An arginine projects from the helical surface that a nanobody is modelled to bind on a CsbD-like domain-containing protein from Dictyobacteraceae. The same site holds several lysines and a nonpolar strip of alanine, leucine and isoleucine. All structures here are models, and every effect on binding comes from calculation rather than experiment.

Target sequence: MSNEYENKDLGTKGDENTLKGKAKEAAGKIQSALGKATDNPKIEGKGDARQVEGKTQKTVGHTERKIDNALDPEKP

Starting nanobody: QVQLQESGGGLVQAGGSLRLSCAASGNIPSDNVMGWYRQAPGKERELVAGILRGGIAEYADSVKGRFTISRDNAKNTVYLQMNSLKPEDTAVYYCAVVLLPSYPGGEDEPYWGQGTQVTVSS

A model of the two together, with the target as the first chain:
Amino acid sequence: MSNEYENKDLGTKGDENTLKGKAKEAAGKIQSALGKATDNPKIEGKGDARQVEGKTQKTVGHTERKIDNALDPEKP
Amino acid sequence: QVQLQESGGGLVQAGGSLRLSCAASGNIPSDNVMGWYRQAPGKERELVAGILRGGIAEYADSVKGRFTISRDNAKNTVYLQMNSLKPEDTAVYYCAVVLLPSYPGGEDEPYWGQGTQVTVSS
Repeated sequence: MSNEYENKDLGTKGDENTLKGKAKEAAGKIQSALGKATDNPKIEGKGDARQVEGKTQKTVGHTERKIDNALDPEKP
Repeated sequence: QVQLQESGGGLVQAGGSLRLSCAASGNIPSDNVMGWYRQAPGKERELVAGILRGGIAEYADSVKGRFTISRDNAKNTVYLQMNSLKPEDTAVYYCAVVLLPSYPGGEDEPYWGQGTQVTVSS
């Protein structure tokens, strides 16, 4: 549904998703390292899952930016 | 809400050192990762280093052995000691805080600082 209350363009949403994904991926990597260092498979698993979530969100963001560039190449 | 303020950037010659600081303010849950990211012109923002409250840290391969991250939990402040600086370290450096909810699928948006410029001249 198109509505004016959430009218960020696709490129801006893509850039935001990329940054969020990178940060989640990094945080997950560090949490996994903690789980490993303390022999805690539960914490390691949470970190691994957060890494996957971050990589997915980053991929979505990159895709949104690529689509926006193809549709509007004059953007800075 | 968490607000981040970076400081310590500037111009330095190759081989030199800088120390970045980032003070976090607001209501900050204890389970978090504080870290530093950088973005050079025309490049994507990349992780430099991140650290948990307990001191477990991770570094990008390009900075291992040269940069050291630390944090002062009482001040909610993270530091990045940057030694042996190279021109390729030139970038805007951003502080970030990522909250770690109990479940990995929870949406916690990262908090970002405004950035501090680091310029390494040859």

Residues are numbered sequentially along each chain, not by an antibody scheme, and mutations always belong to the binder. In the starting model, the binder's framework lies against target Leu19, Lys22, Ala23 and Ala26. CDR2 covers target Ile30 and Leu34, while CDR3 reaches Lys24 and Arg50. Each variant is made from, and compared with, the best design so far.

## Variant 1: positions 52 and 108

Leu52Val/Asp108Lys is predicted to destabilize the complex. In CDR2, Leu52 rests against target Ile30 and Leu34, while Asp108 in CDR3 grazes target Lys24. The variant cannot be placed reliably. Valine may be too short for the nonpolar patch, or the new lysine may repel Lys24.

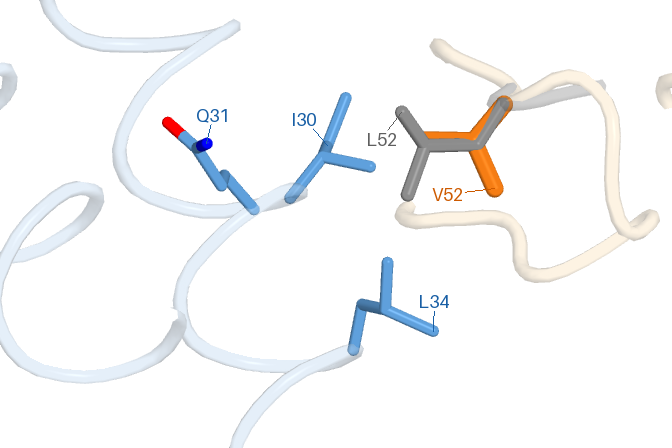
Leu52Val, overlaid on the earlier pose near target Ile30, Gln31 and Leu34, with the old side chain gray, the new one orange and target residues blue. The close-ups each come from a single predicted structure, whose polar contacts are dashed; some don't hold up in repeat predictions, and the text doesn't count them.

## Variant 2: position 102

With Ser102Leu, the modelled interaction gets weaker. This CDR3 serine has no consistent contact with the target, yet replacing it leaves the binding geometry uncertain. The contacts do not explain this, although a bulky nonpolar side chain might disturb the loop.

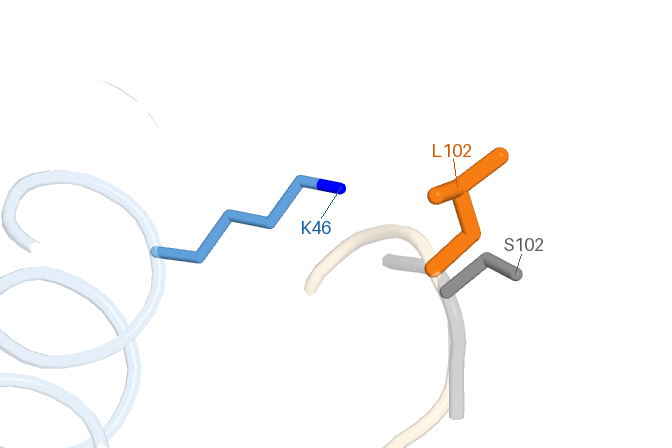
Ser102Leu beside target Lys46.

## Variant 3: positions 52 and 103

Leu52Met/Tyr103Phe is computed to be favorable and becomes the best design so far. Methionine keeps the contacts with target Ile30 and Leu34 and adds Gln31, plausibly through its longer, flexible chain. In CDR3, Phe103 brushes target Arg50, where tyrosine had no lasting contact. Binder Gly105 gains a backbone hydrogen bond to target Glu53, while binder Glu58 leaves target Ala33. Either mutation could account for the gain.

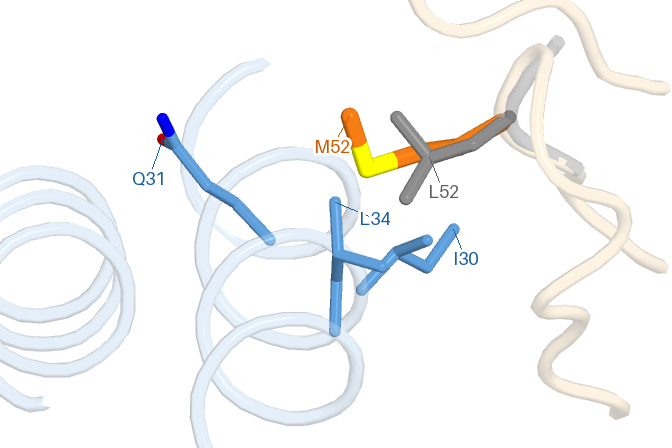
Leu52Met with target Ile30, Gln31 and Leu34.

## Variant 4: positions 50 and 104

Gly50Arg/Pro104Ala scores far below the best design so far. The binder's Gly50, in CDR2, lies just within reach of target Ile30, and Pro104 in CDR3 leans on target Ala49. No dependable arrangement emerges for the variant. Arginine may crowd the helix, and removing proline may loosen the loop.

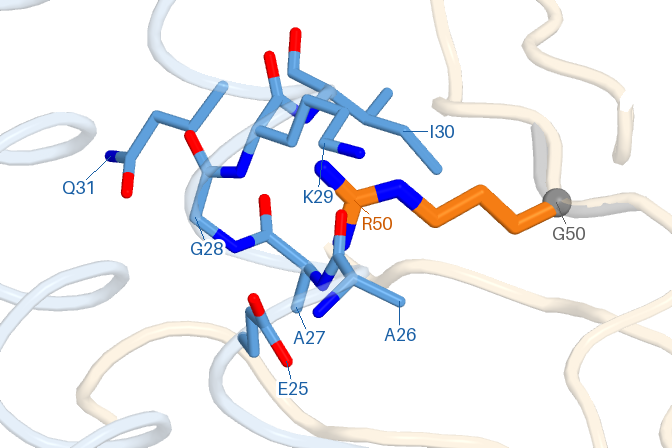
Gly50Arg, overlaid on the earlier pose along target residues Glu25 to Gln31.

## Variant 5: positions 33 and 106

The modelled interaction weakens with Val33Ile/Gly106Tyr. Val33 in CDR1 sits against target Ala27, and Gly106 in CDR3 lightly touches target Lys24 and Glu53. Both replacements add bulk near the target, so crowding is possible, but the new model is too uncertain to show it.

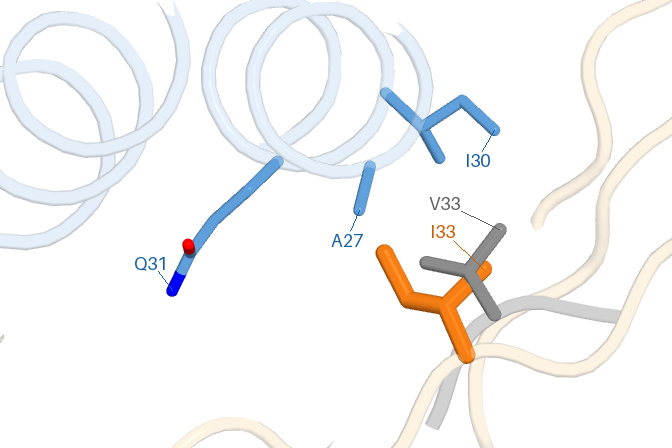
Val33Ile with target Ala27, Ile30 and Gln31.

## Variant 6: position 101

Pro101Ala is predicted to stabilize the complex and is carried forward. In the preceding design, this CDR3 proline only skims target Arg50, whereas alanine makes a backbone hydrogen bond to it. Binder Gly106 also gains a backbone hydrogen bond to target Lys24, and Asp108 settles against Arg50. Binder Tyr37 and Val98 lose contact with target Ala23, and Val98 also with Ala27. Removing the proline ring probably lets the loop fit better around the basic residues.

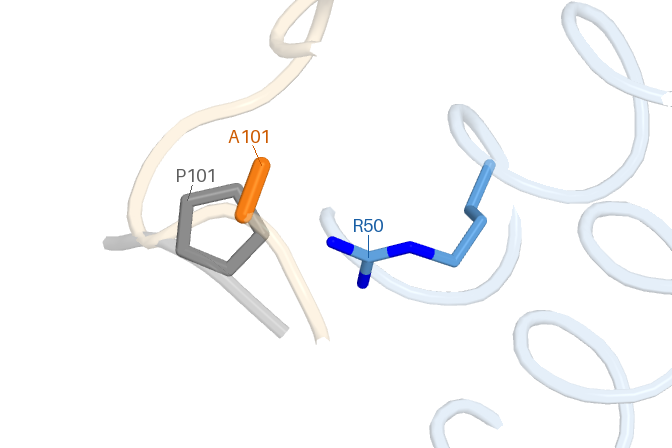
Pro101Ala beside target Arg50.

## Variant 7: positions 33, 50 and 104

Val33Leu/Gly50Asp/Pro104Gly is computed to be strongly unfavorable, and its placement is unresolved. The mutations enlarge the side chain against target Ala27, put a charge near nonpolar Ile30, and remove a proline at the edge of target Glu53. Any of these could be responsible.

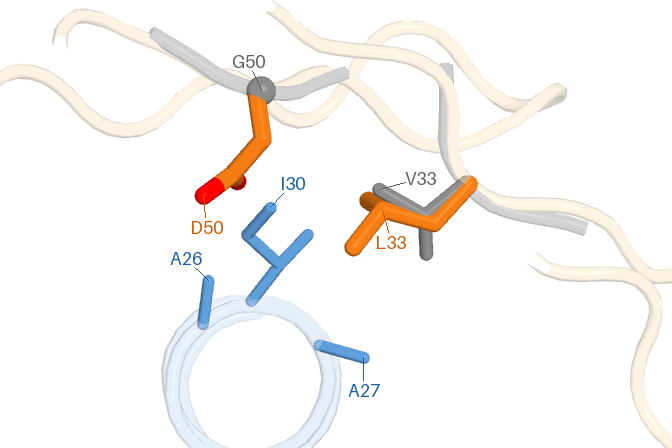
Val33Leu and Gly50Asp, overlaid on the earlier pose near target Ala26, Ala27 and Ile30.

## Variant 8: positions 33 and 108

For Val33Pro/Asp108Ser, the modelled interaction gets much weaker. Proline retains the contact with target Ala27, but serine only grazes target Lys24, where aspartate formed salt bridges with Lys24 and Arg50. Binder Gly106 also loses its hydrogen bond, although Tyr37 and Val98 gain contacts with target alanines. The missing charge is a likely cause, but proline could also distort CDR1.

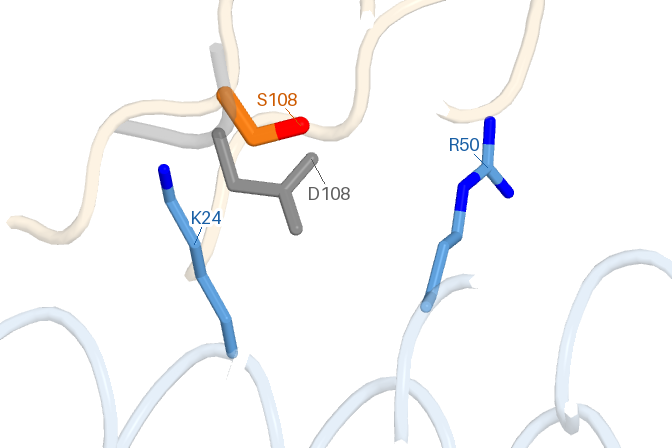
Asp108Ser with target Lys24 and Arg50.

## Variant 9: position 100

Leu100Arg is predicted to destabilize the complex greatly. The CDR3 leucine lies against target Arg50, and no trustworthy geometry is found once it is replaced. A long, positively charged side chain presumably fits poorly beside another arginine.

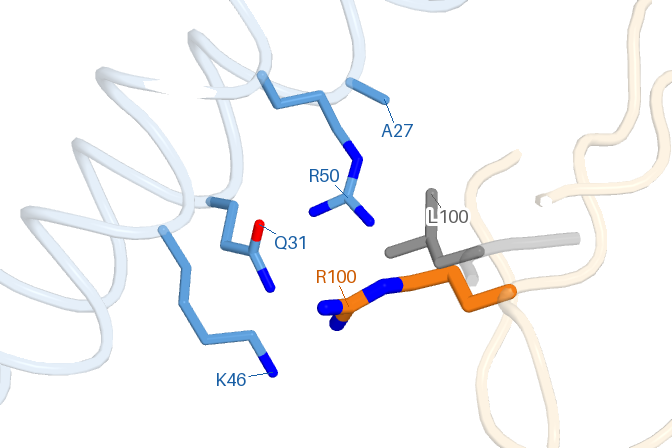
Leu100Arg, overlaid on the earlier pose near target Ala27, Gln31, Lys46 and Arg50.

## Variant 10: positions 100, 105 and 106

Leu100Tyr/Gly105Ser/Gly106Phe scores far below the best design so far. The original leucine contacts target Arg50, and the glycines make backbone hydrogen bonds to target Glu53 and Lys24, respectively. Enlarging all three may prevent this close approach of CDR3, though the variant's position is too uncertain to confirm that.

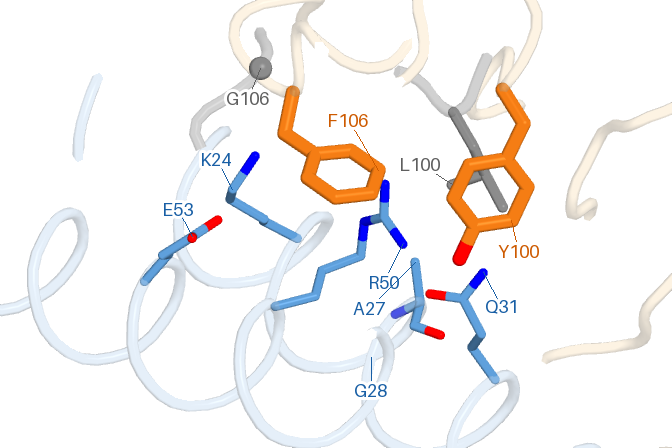
Leu100Tyr and Gly106Phe, overlaid on the earlier pose near target Lys24, Arg50 and Glu53.

## Variant 11: positions 58 and 110

With Glu58Asp/Pro110Val, the modelled interaction gets stronger, and both mutations are kept. The shorter acid in CDR2 still touches target Ile30 and now forms a salt bridge with Lys29. In CDR3, Val110 adds target Lys20 to the proline's contact with Ala23. Binder Tyr37 and Val98 regain the alanine contacts lost in variant 6, while Gly106 and Asp108 lose their polar bonds to target Lys24. The new charge pair and nonpolar contacts may together outweigh those losses.

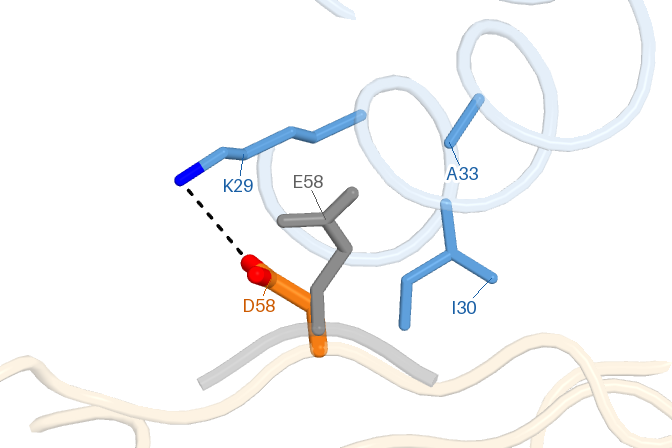
Glu58Asp with target Lys29, Ile30 and Ala33.

## Variant 12: positions 100, 102 and 108

Leu100Met/Ser102Tyr/Asp108Lys is computed to be highly unfavorable. It replaces the leucine against target Arg50, enlarges a serine at the fringe of Lys46, and reverses the charge that pairs with Arg50. The complex is not modelled reliably. Repulsion at position 108 is plausible but cannot be separated from the other changes.

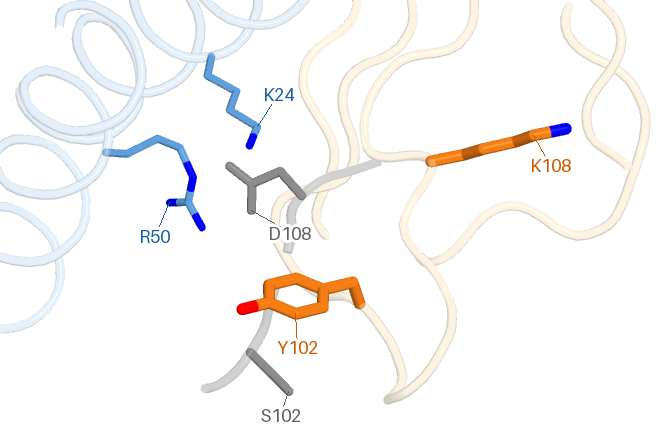
Asp108Lys and Ser102Tyr, overlaid on the earlier pose near target Lys24 and Arg50.

## Variant 13: positions 58 and 108

A large predicted destabilization follows Asp58Val/Asp108Trp, with no well-defined binding mode. The aspartates form salt bridges with target Lys29 and Arg50, respectively. Neither replacement can pair with a positive charge, and tryptophan may also be too large.

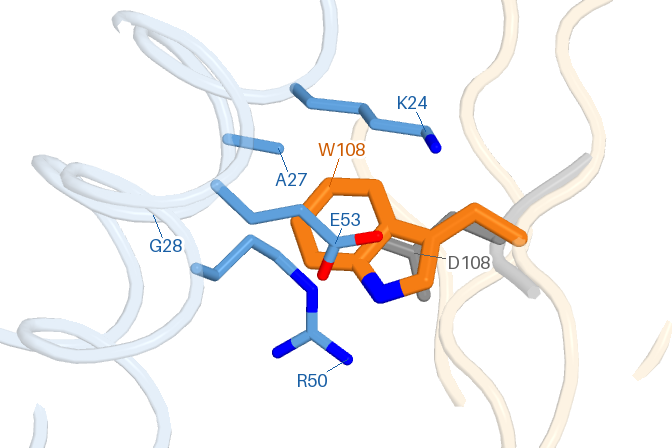
Asp108Trp, overlaid on the earlier pose near target Lys24, Arg50 and Glu53.

## Variant 14: position 100

Leu100Asp makes the modelled interaction much weaker. Aspartate trades the leucine's packing for salt bridges with target Lys46 and Arg50. Binder Val98 reaches Arg50, and Asp108 gains backbone hydrogen bonds to target Lys24 and Glu53. However, Met52 loses target Ile30, Ile56 loses Ala33, and framework Glu44 loses its hydrogen bond to target His62. Since both charges fare badly here, leucine's nonpolar shape probably matters more than charge pairing.

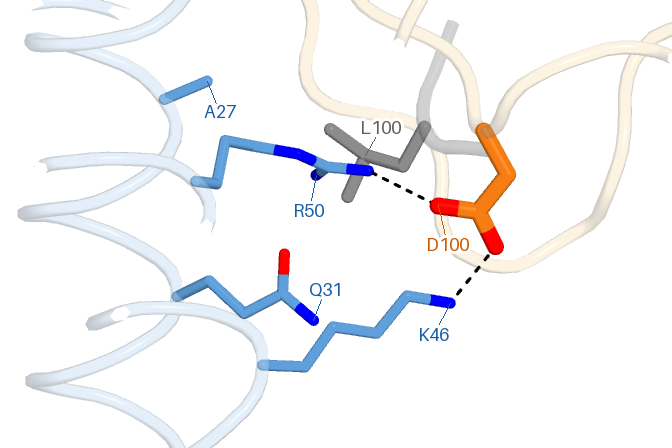
Leu100Asp with target Ala27, Gln31, Lys46 and Arg50.

## Variant 15: positions 98, 100 and 102

Val98Thr/Leu100Asp/Ser102Pro scores far below the best design so far. In CDR3, Thr98 keeps target Ala27 but exchanges Ala23 for Lys24 and Arg50. Asp100 again pairs with Lys46 and Arg50, while Pro102 gives up the serine's faint contact with Lys46. Binder Ala101 loses its hydrogen bond to Arg50. Leu100Asp alone could explain the outcome, so little can be concluded about the other mutations.

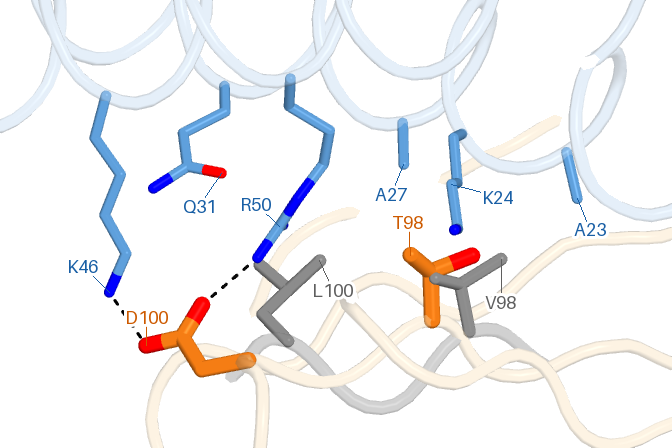
Val98Thr and Leu100Asp with target Ala23, Lys24, Ala27, Lys46 and Arg50.

## Variant 16: position 50

Gly50Ser is predicted to destabilize the complex severely, leaving its geometry in doubt. The binder's glycine makes only marginal contact with target Ile30. Together with the arginine and aspartate variants, this suggests that there is little room for a side chain, or that the local backbone needs glycine.

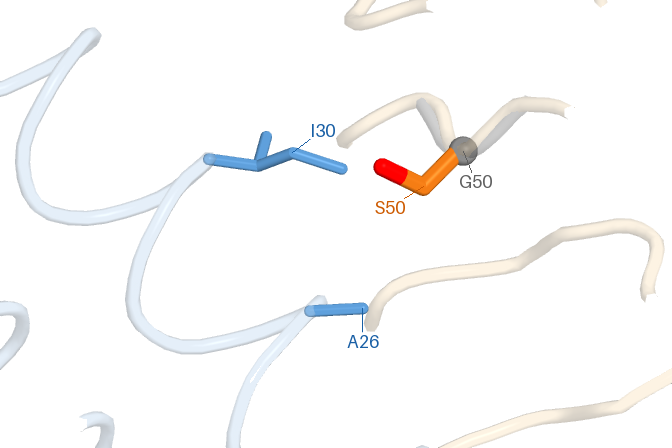
Gly50Ser, overlaid on the earlier pose near target Ala26 and Ile30.

## Variant 17: positions 53, 56 and 106

Arg53Gly/Ile56Thr/Gly106Val is computed to be favorable and becomes the best design so far. Binder position 53, in CDR2, has no persistent target contact before or after. Nearby Thr56 keeps target Ile30 and Leu34 but loses Ala33, and Val106 gives up a slight contact with target Glu53. The contacts do not explain the gain, and no single mutation can be credited.

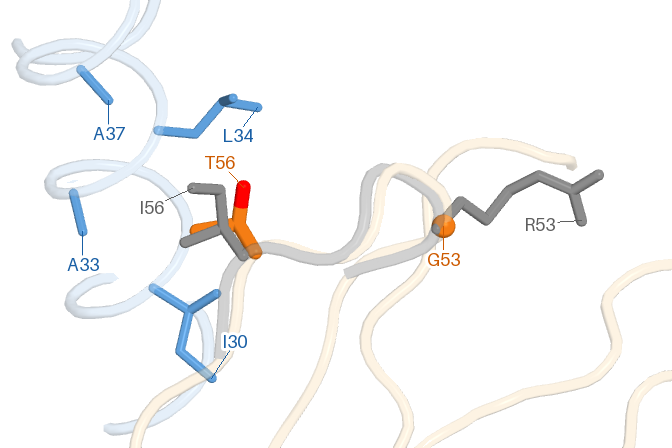
Ile56Thr and Arg53Gly with target Ile30, Ala33, Leu34 and Ala37.

## Variant 18: positions 58, 100 and 102

With Asp58Ala/Leu100Ser/Ser102Glu, the modelled interaction gets far weaker. Ala58 keeps target Ile30 but loses the Lys29 salt bridge. Ser100 hydrogen-bonds to target Arg50 in place of the leucine's packing, and Glu102 finds no stable partner. Binder Ala101 and Glu44 lose their hydrogen bonds, Thr56 leaves target Ile30, and binder Glu107 approaches the like-charged target Glu53. These changes probably combine to outweigh the new contacts.

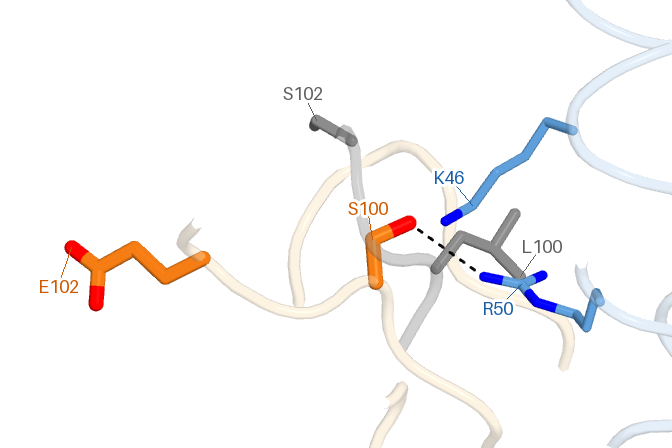
Leu100Ser and Ser102Glu near target Lys46 and Arg50, with the old binder overlaid on the new pose.

## What the predictions favor

The best design overall is variant 17, which carries Leu52Met/Arg53Gly/Ile56Thr/Glu58Asp/Pro101Ala/Tyr103Phe/Gly106Val/Pro110Val. It scores far above the starting nanobody, and its interface is modelled with confidence.

Final nanobody: QVQLQESGGGLVQAGGSLRLSCAASGNIPSDNVMGWYRQAPGKERELVAGIMGGGTADYADSVKGRFTISRDNAKNTVYLQMNSLKPEDTAVYYCAVVLLASFPGVEDEVYWGQGTQVTVSS

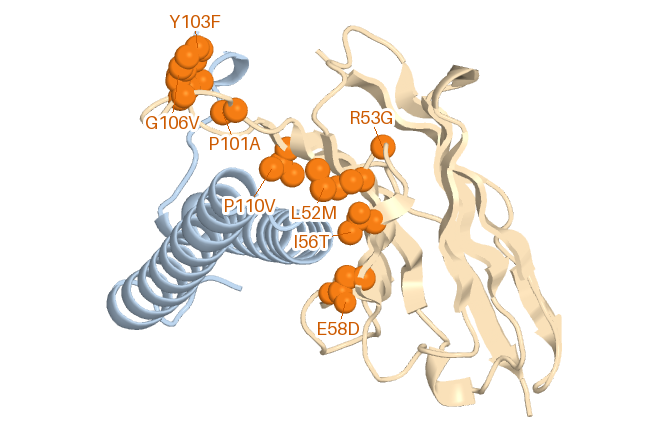
The final complex, with the target pale blue, the binder pale orange and side chains that differ from the start as orange spheres.

The predictions favor nonpolar cover for the target's helical strip. Binder Val33 and Val98 meet target Ala27, Val98 and Val110 meet Ala23, and Met52 and Thr56 cover Ile30 and Leu34. The framework, never mutated here, adds Tyr37 against target Ala23, Leu47 against Ala26, and Arg45 and Trp112 against Leu19.

Acidic binder residues suit the surrounding positive charges: Glu44 pairs with target Lys22, Asp58 with Lys29, Glu107 with Lys24, and Asp108 with Arg50. The support for the two aspartates comes only from combined mutations. Target Arg50 also takes a leucine at binder position 100 and a backbone hydrogen bond from position 101, where alanine is preferred to proline.

The clearest changes to avoid are adding a side chain at binder Gly50 and putting a charge in place of Leu100, even one that makes new salt bridges. Leucine at position 102 is also computed to be unfavorable. More tentatively, the predictions favor keeping Val33 and Pro104, retaining the acids at 58 and 108, and avoiding aromatic residues at 106.